# Substitutions in an antibody Fv against a nucleotidyltransferase domain

## The starting design

The starting design is an antibody Fv directed at a polymerase beta nucleotidyltransferase domain-containing protein from a Spirochaetota bacterium. All structures and outcomes here are computed, and none has been confirmed by experiment.

Target sequence: MKGINDRLQVIKKALENEPLIELALVYGSTARGDYRPDSDADIAVAGKKKFSISTLADIAVRIEKQTGITIDIIDLYSSEGLILYESICGIPLVDNPPLRTEFTIKALGFKEDFLPQLNALKLERARRFSSGY

Starting design: VH: DVQLQESGPSLVKPSQTLSLTCSVTGDSFRIGFWSWIRKFPGNRLEYMGYVHSVGYTQYNPSLKSRISITRDTSKNQYYLDLNSVTTEDTATYYCANQFFDYWGQGTLVTVSA VL: DIVLTQSPATLSVTPGNSVSLSCRASQSVRKYLHWYQQKSHESPRLLIKAASILNSGIPSRFSGSGSGTDFTLSINSVETEDFGMYFCQQLSSYPYTFGGGTKLEIK

Predicted starting complex, target first:
Amino acid sequence: MKGINDRLQVIKKALENEPLIELALVYGSTARGDYRPDSDADIAVAGKKKFSISTLADIAVRIEKQTGITIDIIDLYSSEGLILYESICGIPLVDNPPLRTEFTIKALGFKEDFLPQLNALKLERARRFSSGY
Amino acid sequence: DVQLQESGPSLVKPSQTLSLTCSVTGDSFRIGFWSWIRKFPGNRLEYMGYVHSVGYTQYNPSLKSRISITRDTSKNQYYLDLNSVTTEDTATYYCANQFFDYWGQGTLVTVSA
Amino acid sequence: DIVLTQSPATLSVTPGNSVSLSCRASQSVRKYLHWYQQKSHESPRLLIKAASILNSGIPSRFSGSGSGTDFTLSINSVETEDFGMYFCQQLSSYPYTFGGGTKLEIK
């Protein structure tokens, strides 16, 4: 409860209105708390199966209309590598422990494959925050 | 190369609050879920709950009225408070990351009059 | 809560022999089950994730199988470094729960 800001709470309510969503996480700058007010909110979702492109787009439009926040939405079933890793480390606004476990294990399985990229990204982010890049 | 380490008192009196710290190093991402787990004498393990880096929490219902898990992201530390302890809370306490592939070494807390 | 029952409680083995450890769930956890090793005075070490997937850095003599309610951890040709406690954990239903453990000891 504490630590969920008004932006997250509005998004959470919109996600709860989506009957096909069984797992939804906010990730990226919104999850880290270092977003600008006009930034997109990065949302990762999963249903019982992979969403079609049109279904996913319709969900995003409905959330945007309800919240006034621009949504960048991805399907966890089609996600891999660093994006999947970052997504599953996000805040579960609609939680489903079995599904979250499934994608957490998948992300862990990619860890060795993207560890060099992850280390490079960590160094770049540290340099940007300290030097203003 | 994430490392976790628990710290806090090894002895707590009944009815007091047990307070522990999990210090995390080597995680430049600084985001995710951080869990507390305890192991009782006799090797029974209990998942206690988690805190997300931004403060979102979920607790084992068996502990809900007594447990608080918090964080200080500037120190990259995560805290366990367990209120109104009894001798049945004597256990080794661990913190772990979201993937359960990194655990602290554990700290034994004895609750005794 | 989902109860995980591990058997046997203690297993004595001569190094070089193979063993199997059982974990049975009170209801289906599908494949959402991890296996851990814990040696004396050490933290748990993740061995097997999702019933059958070997964690990075774990020797190939370890393997896992099963789904639903019946799971097995197998150690082919036990080495002296393998002695210790073994736990299963389900991640299918909150709160997550652990089995009571199997102690693997030298015969």
């Amino acid at each position: 409860m504490k630590g969920i800001n008004d932006r997250l709470q509005v998004i959470k309510k919109a996600l709860e209105n989506e009957p096909l969503i069984e797992l939804a996480l906010v990730y990226g700058s919104t999850a880290r708390g270092d977003y600008r007010p006009d930034s997109d909110a990065d949302i990762a979702v999963a249903g019982k199966k992979k969403f079609s492109i049109s279904t996913l787009a319709d969900i995003a439009v409905r959330i945007e209309k309800q919240t006034g926040i621009t949504i960048d939405i991805i399907d966890l079933y089609s996600s891999e590598g660093l994006i999947l890793y970052e997504s599953i480390c996000g805040i579960p606004l609609v939680d489903n422990p079995p599904l979250r476990t499934e994608f957490t294990i998948k992300a862990l399985g990619f860890k060795e494959d993207f560890l060099p990229q992850l280390n490079a990204l960590k160094l770049e982010r540290a340099r940007r925050f300290s030097s203003g890049y | 190369d994430v490392q976790l380490q628990e710290s806090g008192p090894s002895l707590v009196k009944p009815s007091q609050t047990l307070s522990l710290t999990c210090s995390v190093t080597g995680d430049s991402f600084r985001i995710g879920f951080w869990s507390w787990i305890r192991k009782f004498p006799g090797n029974r393990l209990e998942y206690m709950g988690y805190v997300h880096s931004v403060g979102y929490t979920q607790y084992n219902p068996s502990l809900k009225s007594r447990i608080s898990i918090t964080r200080d992201t500037s120190k990259n530390q995560y805290y366990l408070d367990l209120n109104s302890v009894t001798t049945e809370d004597t256990a080794t306490y661990y913190c772990a990351n979201q993937f359960f592939d990194y655990w602290g070494q554990g700290t034994l807390v004895t609750v005794s009059a | 809560d989902i109860v995980l029952t591990q058997s046997p409680a203690t297993l004595s083995v001569t190094p070089g022999n193979s063993v199997s450890l059982s974990c049975r769930a009170s209801q289906s956890v599908r494949k959402y089950l991890h296996w851990y090793q814990q040696k004396s005075h050490e933290s748990p070490r993740l061995l097997i994730k999702a019933a059958s997937i070997l964690n990075s850095g774990i020797p190939s003599r370890f393997s896992g199988s099963g789904s639903g309610t019946d799971f097995t951890l197998s150690i082919n040709s036990v080495e002296t470094e393998d002695f210790g406690m073994y736990f299963c954990q389900q991640l299918s239903s909150y709160p997550y729960t652990f089995g009571g453990g199997t102690k693997l000891e030298i015969k």

Numbering is sequential along each chain. Binder residues are marked VH or VL, and all others belong to the target.

The Fv sits on a largely helical surface. In CDR-H3, VH Phe99 lies against Tyr85, Ile88, Cys89, Thr104 and Leu108, while VH Asp101 forms a salt bridge with Lys111. VH Gln98 hydrogen-bonds to the backbone of Ile88, and VH His52 to that of Cys89 and Gly90. VH Val54 and VH Tyr56 cover the strand at Ile91. VL Tyr32, VL Leu91 and VL Ser56 make hydrogen bonds to Glu102, Thr101 and Glu112, respectively.

Each candidate is made from, and compared with, the incumbent, the best design up to that point.

## VH Asp101Glu

For the VH Asp101Glu variant, the predicted strength of binding shrinks. Glutamate keeps the salt bridge with Lys111, but VL Ser56 no longer rests against Glu112, and new contacts elsewhere with Met1 and Pro98 do not compensate. Since the charge is unchanged, the longer side chain may fit this site less well. The starting design remains the incumbent.

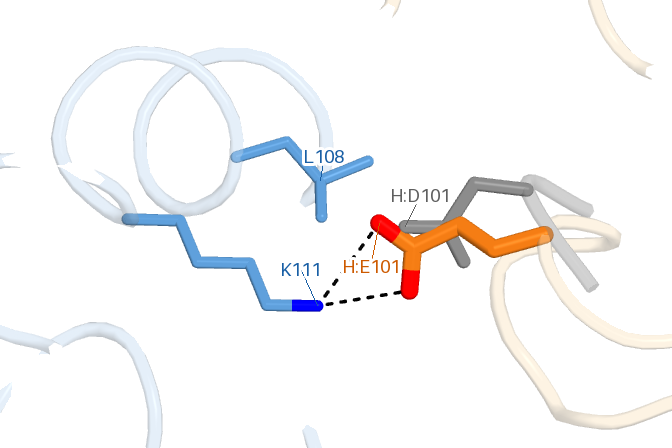
VH Asp101Glu beside target Leu108 and Lys111, with the old side chain gray, the new one orange and target residues blue. Each close-up shows one of several predicted models, with close polar atoms joined by dashes; the text counts only contacts that most of the models share.

## VL Tyr32Phe and VL Leu91Ala

The variant with VL Tyr32Phe and VL Leu91Ala is expected to bind about as well as the incumbent. Without a hydroxyl, VL Phe32 loses the hydrogen bond to Glu102, but its ring lies against Pro98, Thr101 and Glu102. VL Ala91 keeps the bond to Thr101, which is made by the binder's backbone and so can survive a smaller side chain. VH Phe29 also gains contact with Leu82 and Leu115. Neither substitution is retained.

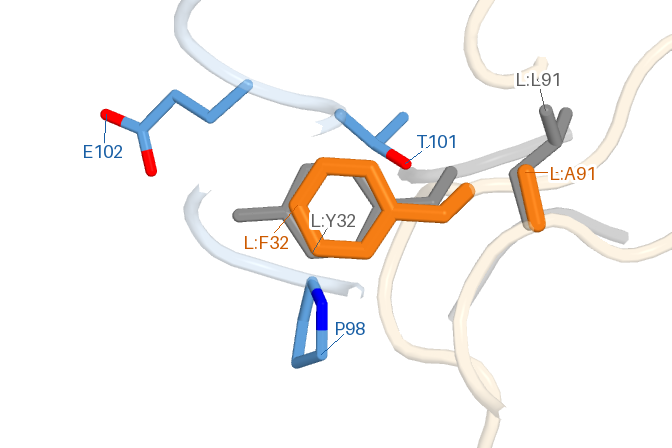
VL Tyr32Phe and VL Leu91Ala near target Pro98, Thr101 and Glu102.

## VH Gly55Trp and VL Ile53Leu

Grafting VH Gly55Trp and VL Ile53Leu onto the incumbent leaves its modelled grip on the target essentially unchanged. Neither original residue makes a steady contact. The tryptophan reaches Asn5, Leu8 and Gln9 on the N-terminal helix, and the leucine grazes Ile105, while VH Phe99 loses Ile88. The added contact brings no net benefit, and the pair is set aside.

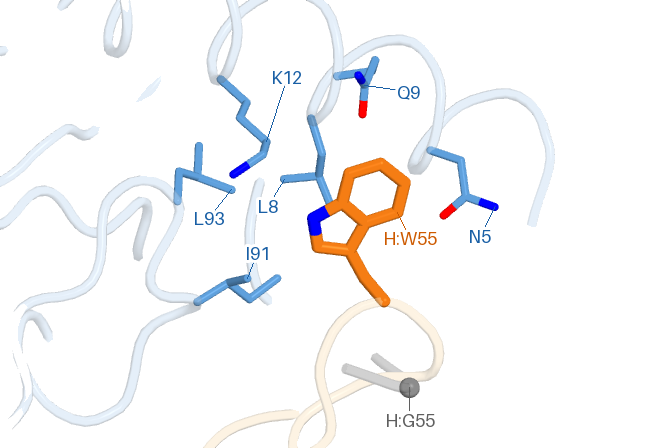
VH Gly55Trp with target Asn5, Leu8, Gln9, Lys12, Ile91 and Leu93, the old binder superimposed on the new pose.

## VH Gly55Arg

For the VH Gly55Arg variant, the computed strength of binding grows. The arginine itself only brushes Met1. Nearby, VH Ser53 gains a hydrogen bond to the backbone of Ala31, while VH Ile31, VH Phe33 and VH Phe99 lose contact with Ala31, Pro92 and Ile88, respectively. Replacing a flexible glycine may reposition CDR-H2, but the contacts do not clearly explain the gain. This candidate becomes the incumbent.

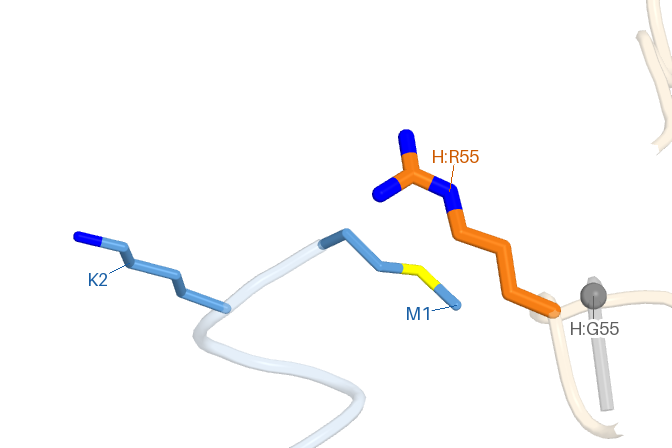
VH Gly55Arg near target Met1 and Lys2.

## VH Ser53Val

The VH Ser53Val variant is predicted to bind less tightly than the incumbent. Serine hydrogen-bonds to the backbone of Ala31, whereas valine has no hydroxyl and finds no lasting contact. VH Phe33 regains Pro92 and the backbone of VL Ser56 bonds to Glu112, without offsetting the loss. A small polar residue seems better suited here than a branched hydrophobic one, and the serine stays.

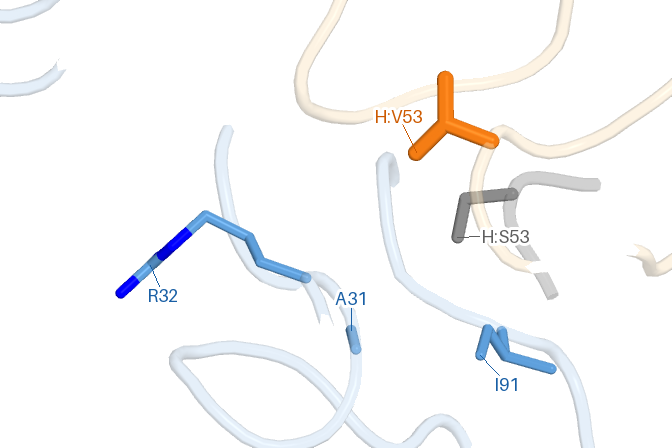
VH Ser53Val near target Ala31, Arg32 and Ile91.

## VL Asn55His

Grafting VL Asn55His onto the incumbent improves its predicted grip. The asparagine in CDR-L2 has no steady partner, but histidine lies against Glu112 and hydrogen-bonds to it. The imidazole ring reaches slightly farther and can donate a hydrogen bond to a carboxylate, which probably accounts for the gain. The new incumbent carries VH Arg55 and VL His55.

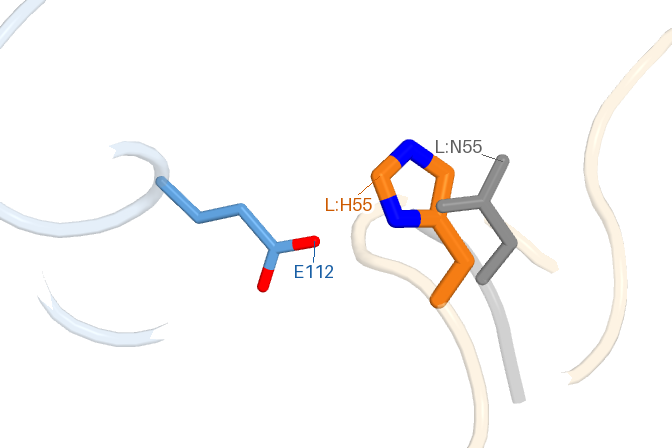
VL Asn55His beside target Glu112.

## VH Arg55Gly and VL Tyr32Phe

With VH Arg55Gly and VL Tyr32Phe together, the modelled strength of binding falls. The glycine gives up the light contact with Met1, and the VL ring shifts from Pro98 toward Ile105 while staying on Thr101 and Glu102. VH Gly32 and VH Ser53 lose their hydrogen bonds to the backbone of Cys89 and Ala31, and VH Val54 leaves Ile4. A new salt bridge from VL Arg30 to Glu102 and renewed contact between VH Phe99 and Ile88 do not make up the difference.

Undoing the earlier VH substitution is a plausible cause, although this candidate cannot separate the two changes. Neither is kept.

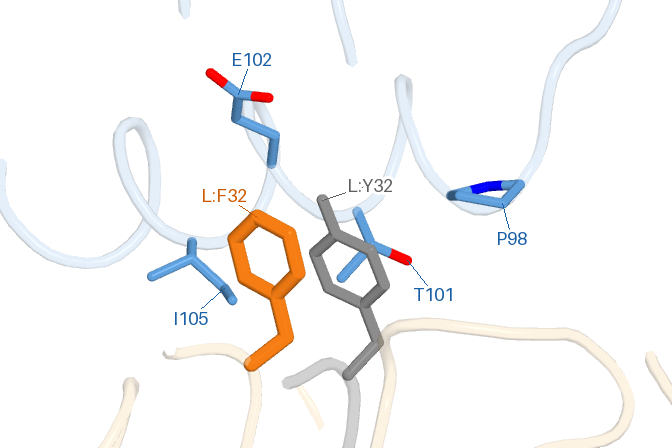
VL Tyr32Phe with target Pro98, Thr101, Glu102 and Ile105.

## VH Val54Leu

The VH Val54Leu variant should, by prediction, bind about as well as the incumbent. Valine touches Ile4, whereas the longer leucine meets Leu8, Gly33 and Ile91. This appears to be an even exchange of largely nonpolar contacts, and the valine stays.

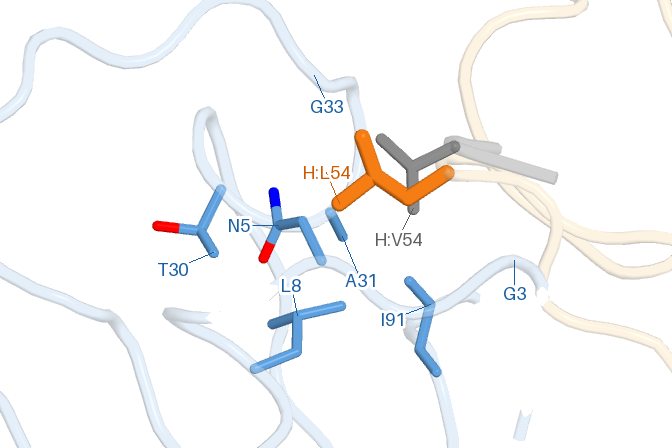
VH Val54Leu among target Gly3, Asn5, Leu8, Thr30, Ala31, Gly33 and Ile91.

## VH His52Arg

Introducing VH His52Arg greatly loosens the predicted grip. Histidine hydrogen-bonds to the backbone of Cys89 and Gly90 and fits against Gly90 and Ile91. With arginine, the complex has no reliable pose, so new contacts cannot be described. A long, charged side chain probably cannot reproduce the compact ring's fit against this stretch of backbone. The histidine is retained.

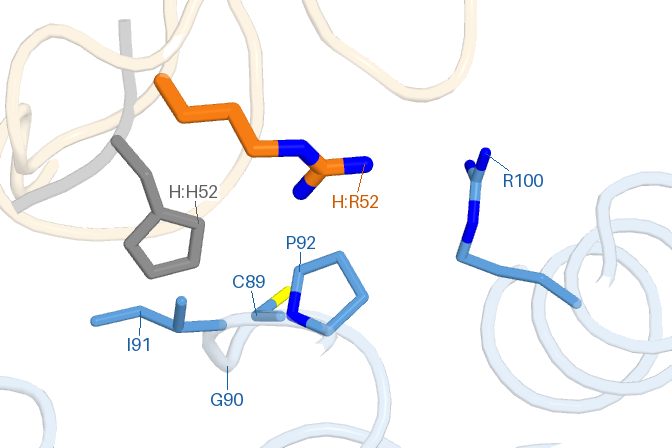
VH His52Arg with target Cys89, Gly90, Ile91, Pro92 and Arg100.

## VL Ser92Tyr

For the VL Ser92Tyr variant, the expected strength of binding persists at about the same level. Serine in CDR-L3 only skims Pro97 and Pro98, while tyrosine settles against Pro98, a common pairing of aromatic ring and proline. VH Arg55 gains a hydrogen bond to Asn5, but VH Ser53 loses its bond to Ala31 and VH Val54 leaves Ile4. These changes may cancel, and the incumbent stands.

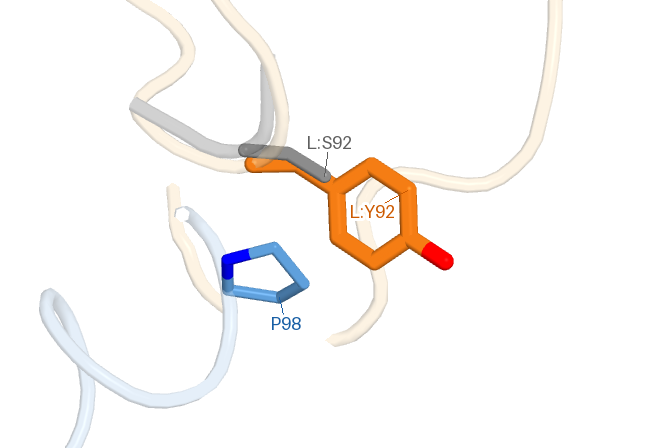
VL Ser92Tyr beside target Pro98.

## VH Phe99Asp

The VH Phe99Asp variant is predicted to bind far less tightly than the incumbent. The phenylalanine sits among Tyr85, Cys89, Thr104, Leu108 and Lys111, and with aspartate the Fv cannot be placed with confidence. The likely cost is twofold: a large nonpolar surface disappears, and a charge enters a mostly hydrophobic site. The substitution is discarded.

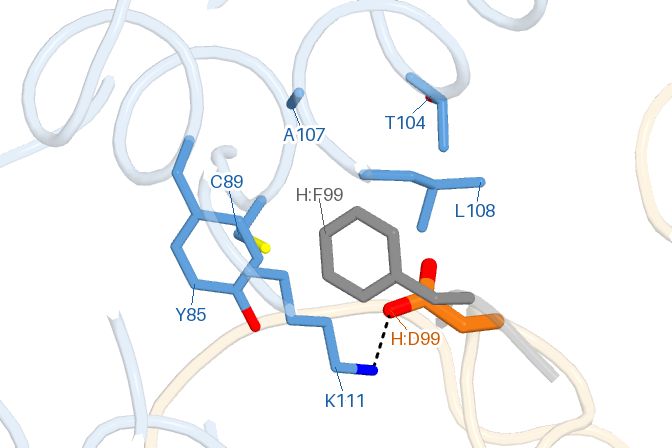
VH Phe99Asp with target Tyr85, Cys89, Thr104, Ala107, Leu108 and Lys111.

## VH Arg55Ser and VL Arg30Tyr

Adding VH Arg55Ser and VL Arg30Tyr leaves the computed grip about where it was. The serine drops the marginal contact with Met1, and the tyrosine grazes Pro98 much as the arginine does. Unless the two effects offset each other, this suggests that a positive charge at VH position 55 is not essential. Neither substitution is carried forward.

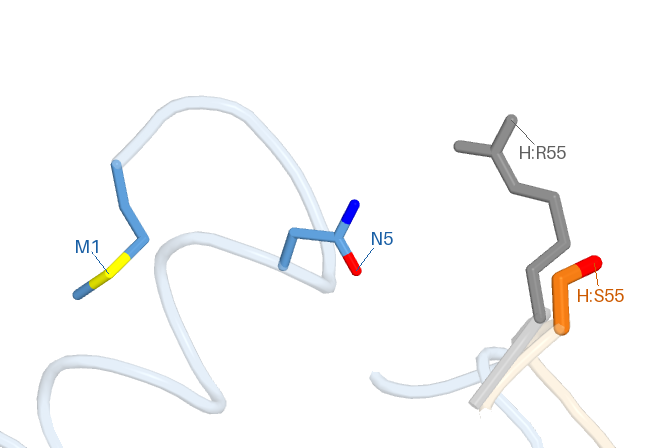
VH Arg55Ser near target Met1 and Asn5.

## VL Arg30Leu

For the VL Arg30Leu variant, the predicted strength of binding holds roughly steady. The arginine's slight contact with Pro98 disappears, and leucine makes no steady contact in its place. This CDR-L1 position seems peripheral enough to tolerate quite different side chains. The incumbent is unchanged.

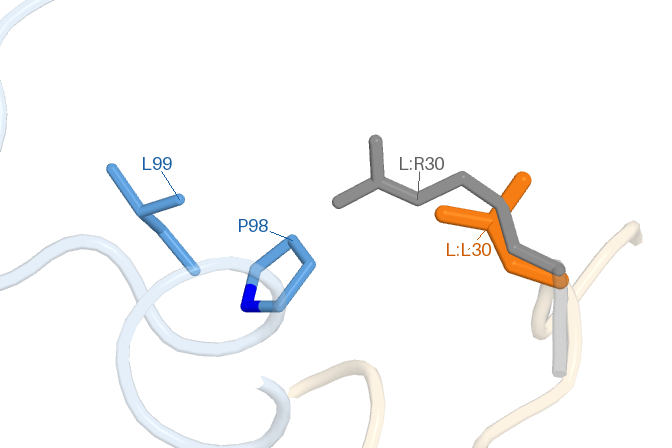
VL Arg30Leu near target Pro98 and Leu99.

## VH Asp101Phe and VL Tyr32Arg

The variant with VH Asp101Phe and VL Tyr32Arg is expected to bind far less tightly than the incumbent. One substitution removes the carboxylate that pairs with Lys111, and the other removes the ring that covers Pro98, Thr101 and Glu102. No dependable pose emerges, and either change or both could be responsible. Neither is adopted.

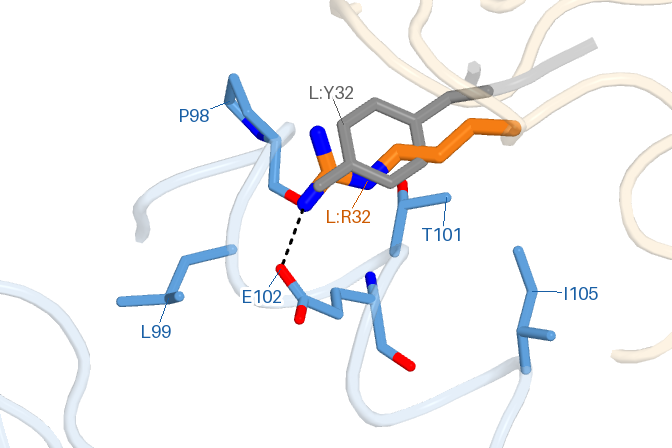
VL Tyr32Arg with target Pro98, Leu99, Thr101, Glu102 and Ile105.

## VH Tyr56Trp and VL Ser92Tyr

Grafting VH Tyr56Trp and VL Ser92Tyr onto the incumbent improves its modelled grip. VH Tyr56 lies on Ile91 and Pro92 and hydrogen-bonds to the Pro92 backbone. Tryptophan gives up that bond but extends the nonpolar contact to Leu8 and Leu93. VL Tyr92 again rests on Pro98. Elsewhere, VH Asp101 gains Leu108, while VH Ser53, VH Val54 and VL Ala50 part from Ala31, Ile4 and Ile105, respectively.

Because VL Ser92Tyr alone makes little difference to the same incumbent, the larger indole ring is the likely source of the gain, although it may depend on the pairing. Both substitutions are kept.

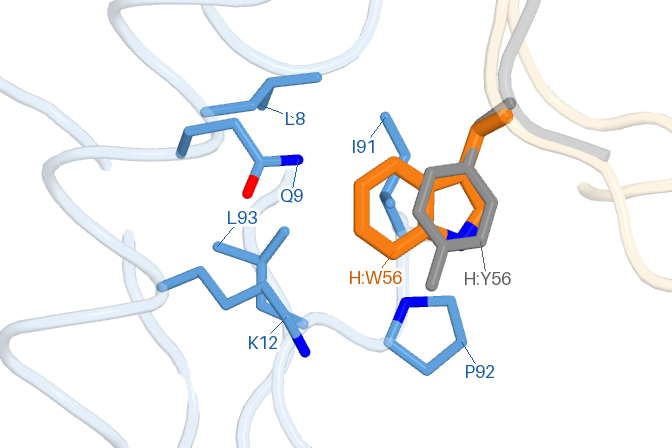
VH Tyr56Trp with target Leu8, Gln9, Lys12, Ile91, Pro92 and Leu93.

## The final design

The best design overall carries VH Gly55Arg, VH Tyr56Trp, VL Asn55His and VL Ser92Tyr. It is predicted to bind far more strongly than the starting design, and its interface is modelled with confidence.

Final design: VH: DVQLQESGPSLVKPSQTLSLTCSVTGDSFRIGFWSWIRKFPGNRLEYMGYVHSVRWTQYNPSLKSRISITRDTSKNQYYLDLNSVTTEDTATYYCANQFFDYWGQGTLVTVSA VL: DIVLTQSPATLSVTPGNSVSLSCRASQSVRKYLHWYQQKSHESPRLLIKAASILHSGIPSRFSGSGSGTDFTLSINSVETEDFGMYFCQQLYSYPYTFGGGTKLEIK

VH Arg55 now lies against Asn5, and VL Lys49 forms a salt bridge with Glu112 alongside VL His55. CDR-H1 also reaches the helix from Leu115 to Lys122, where VH Phe29 provides nonpolar contact and VH Gly26 and VH Ser28 hydrogen-bond to Asn119.

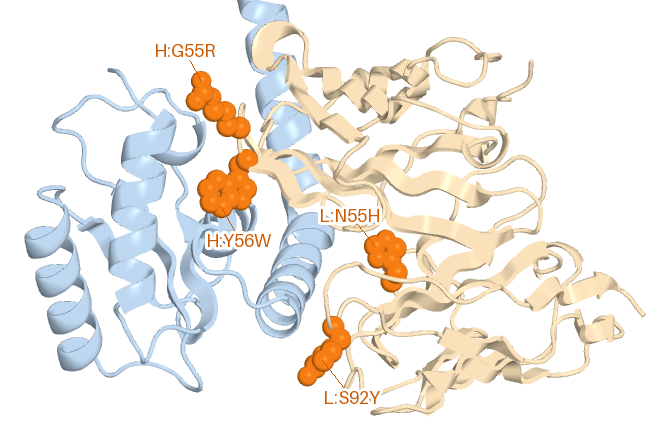
The whole final complex, with the target pale blue, the binder pale orange and side chains that differ from the start as orange spheres.

## What this target wants from a binder

The predictions favor an aromatic ring at VH position 99, between Tyr85 and Leu108, and a compact histidine at VH position 52, bonded to the backbone of Cys89 and Gly90. Around these anchors, they favor a short acidic residue at VH position 101 for Lys111, a hydrogen-bond donor such as histidine at VL position 55 for Glu112, and probably a large aromatic at VH position 56 over Leu8 and the Ile91 to Leu93 strand.

Less certainly, they support keeping a ring at VL position 32 and serine at VH position 53, even though the serine's hydrogen bond is absent from the final design. At VH position 55, arginine is preferred to glycine, though serine may also serve. VL positions 30 and 92 and VH position 54 tolerate the alternatives tried.

The predictions argue most strongly against aspartate at VH position 99, arginine at VH position 52, and replacing VH Asp101 with phenylalanine together with VL Tyr32 with arginine. They also disfavor lengthening VH Asp101 to glutamate, even with the salt bridge intact, and placing valine at VH position 53.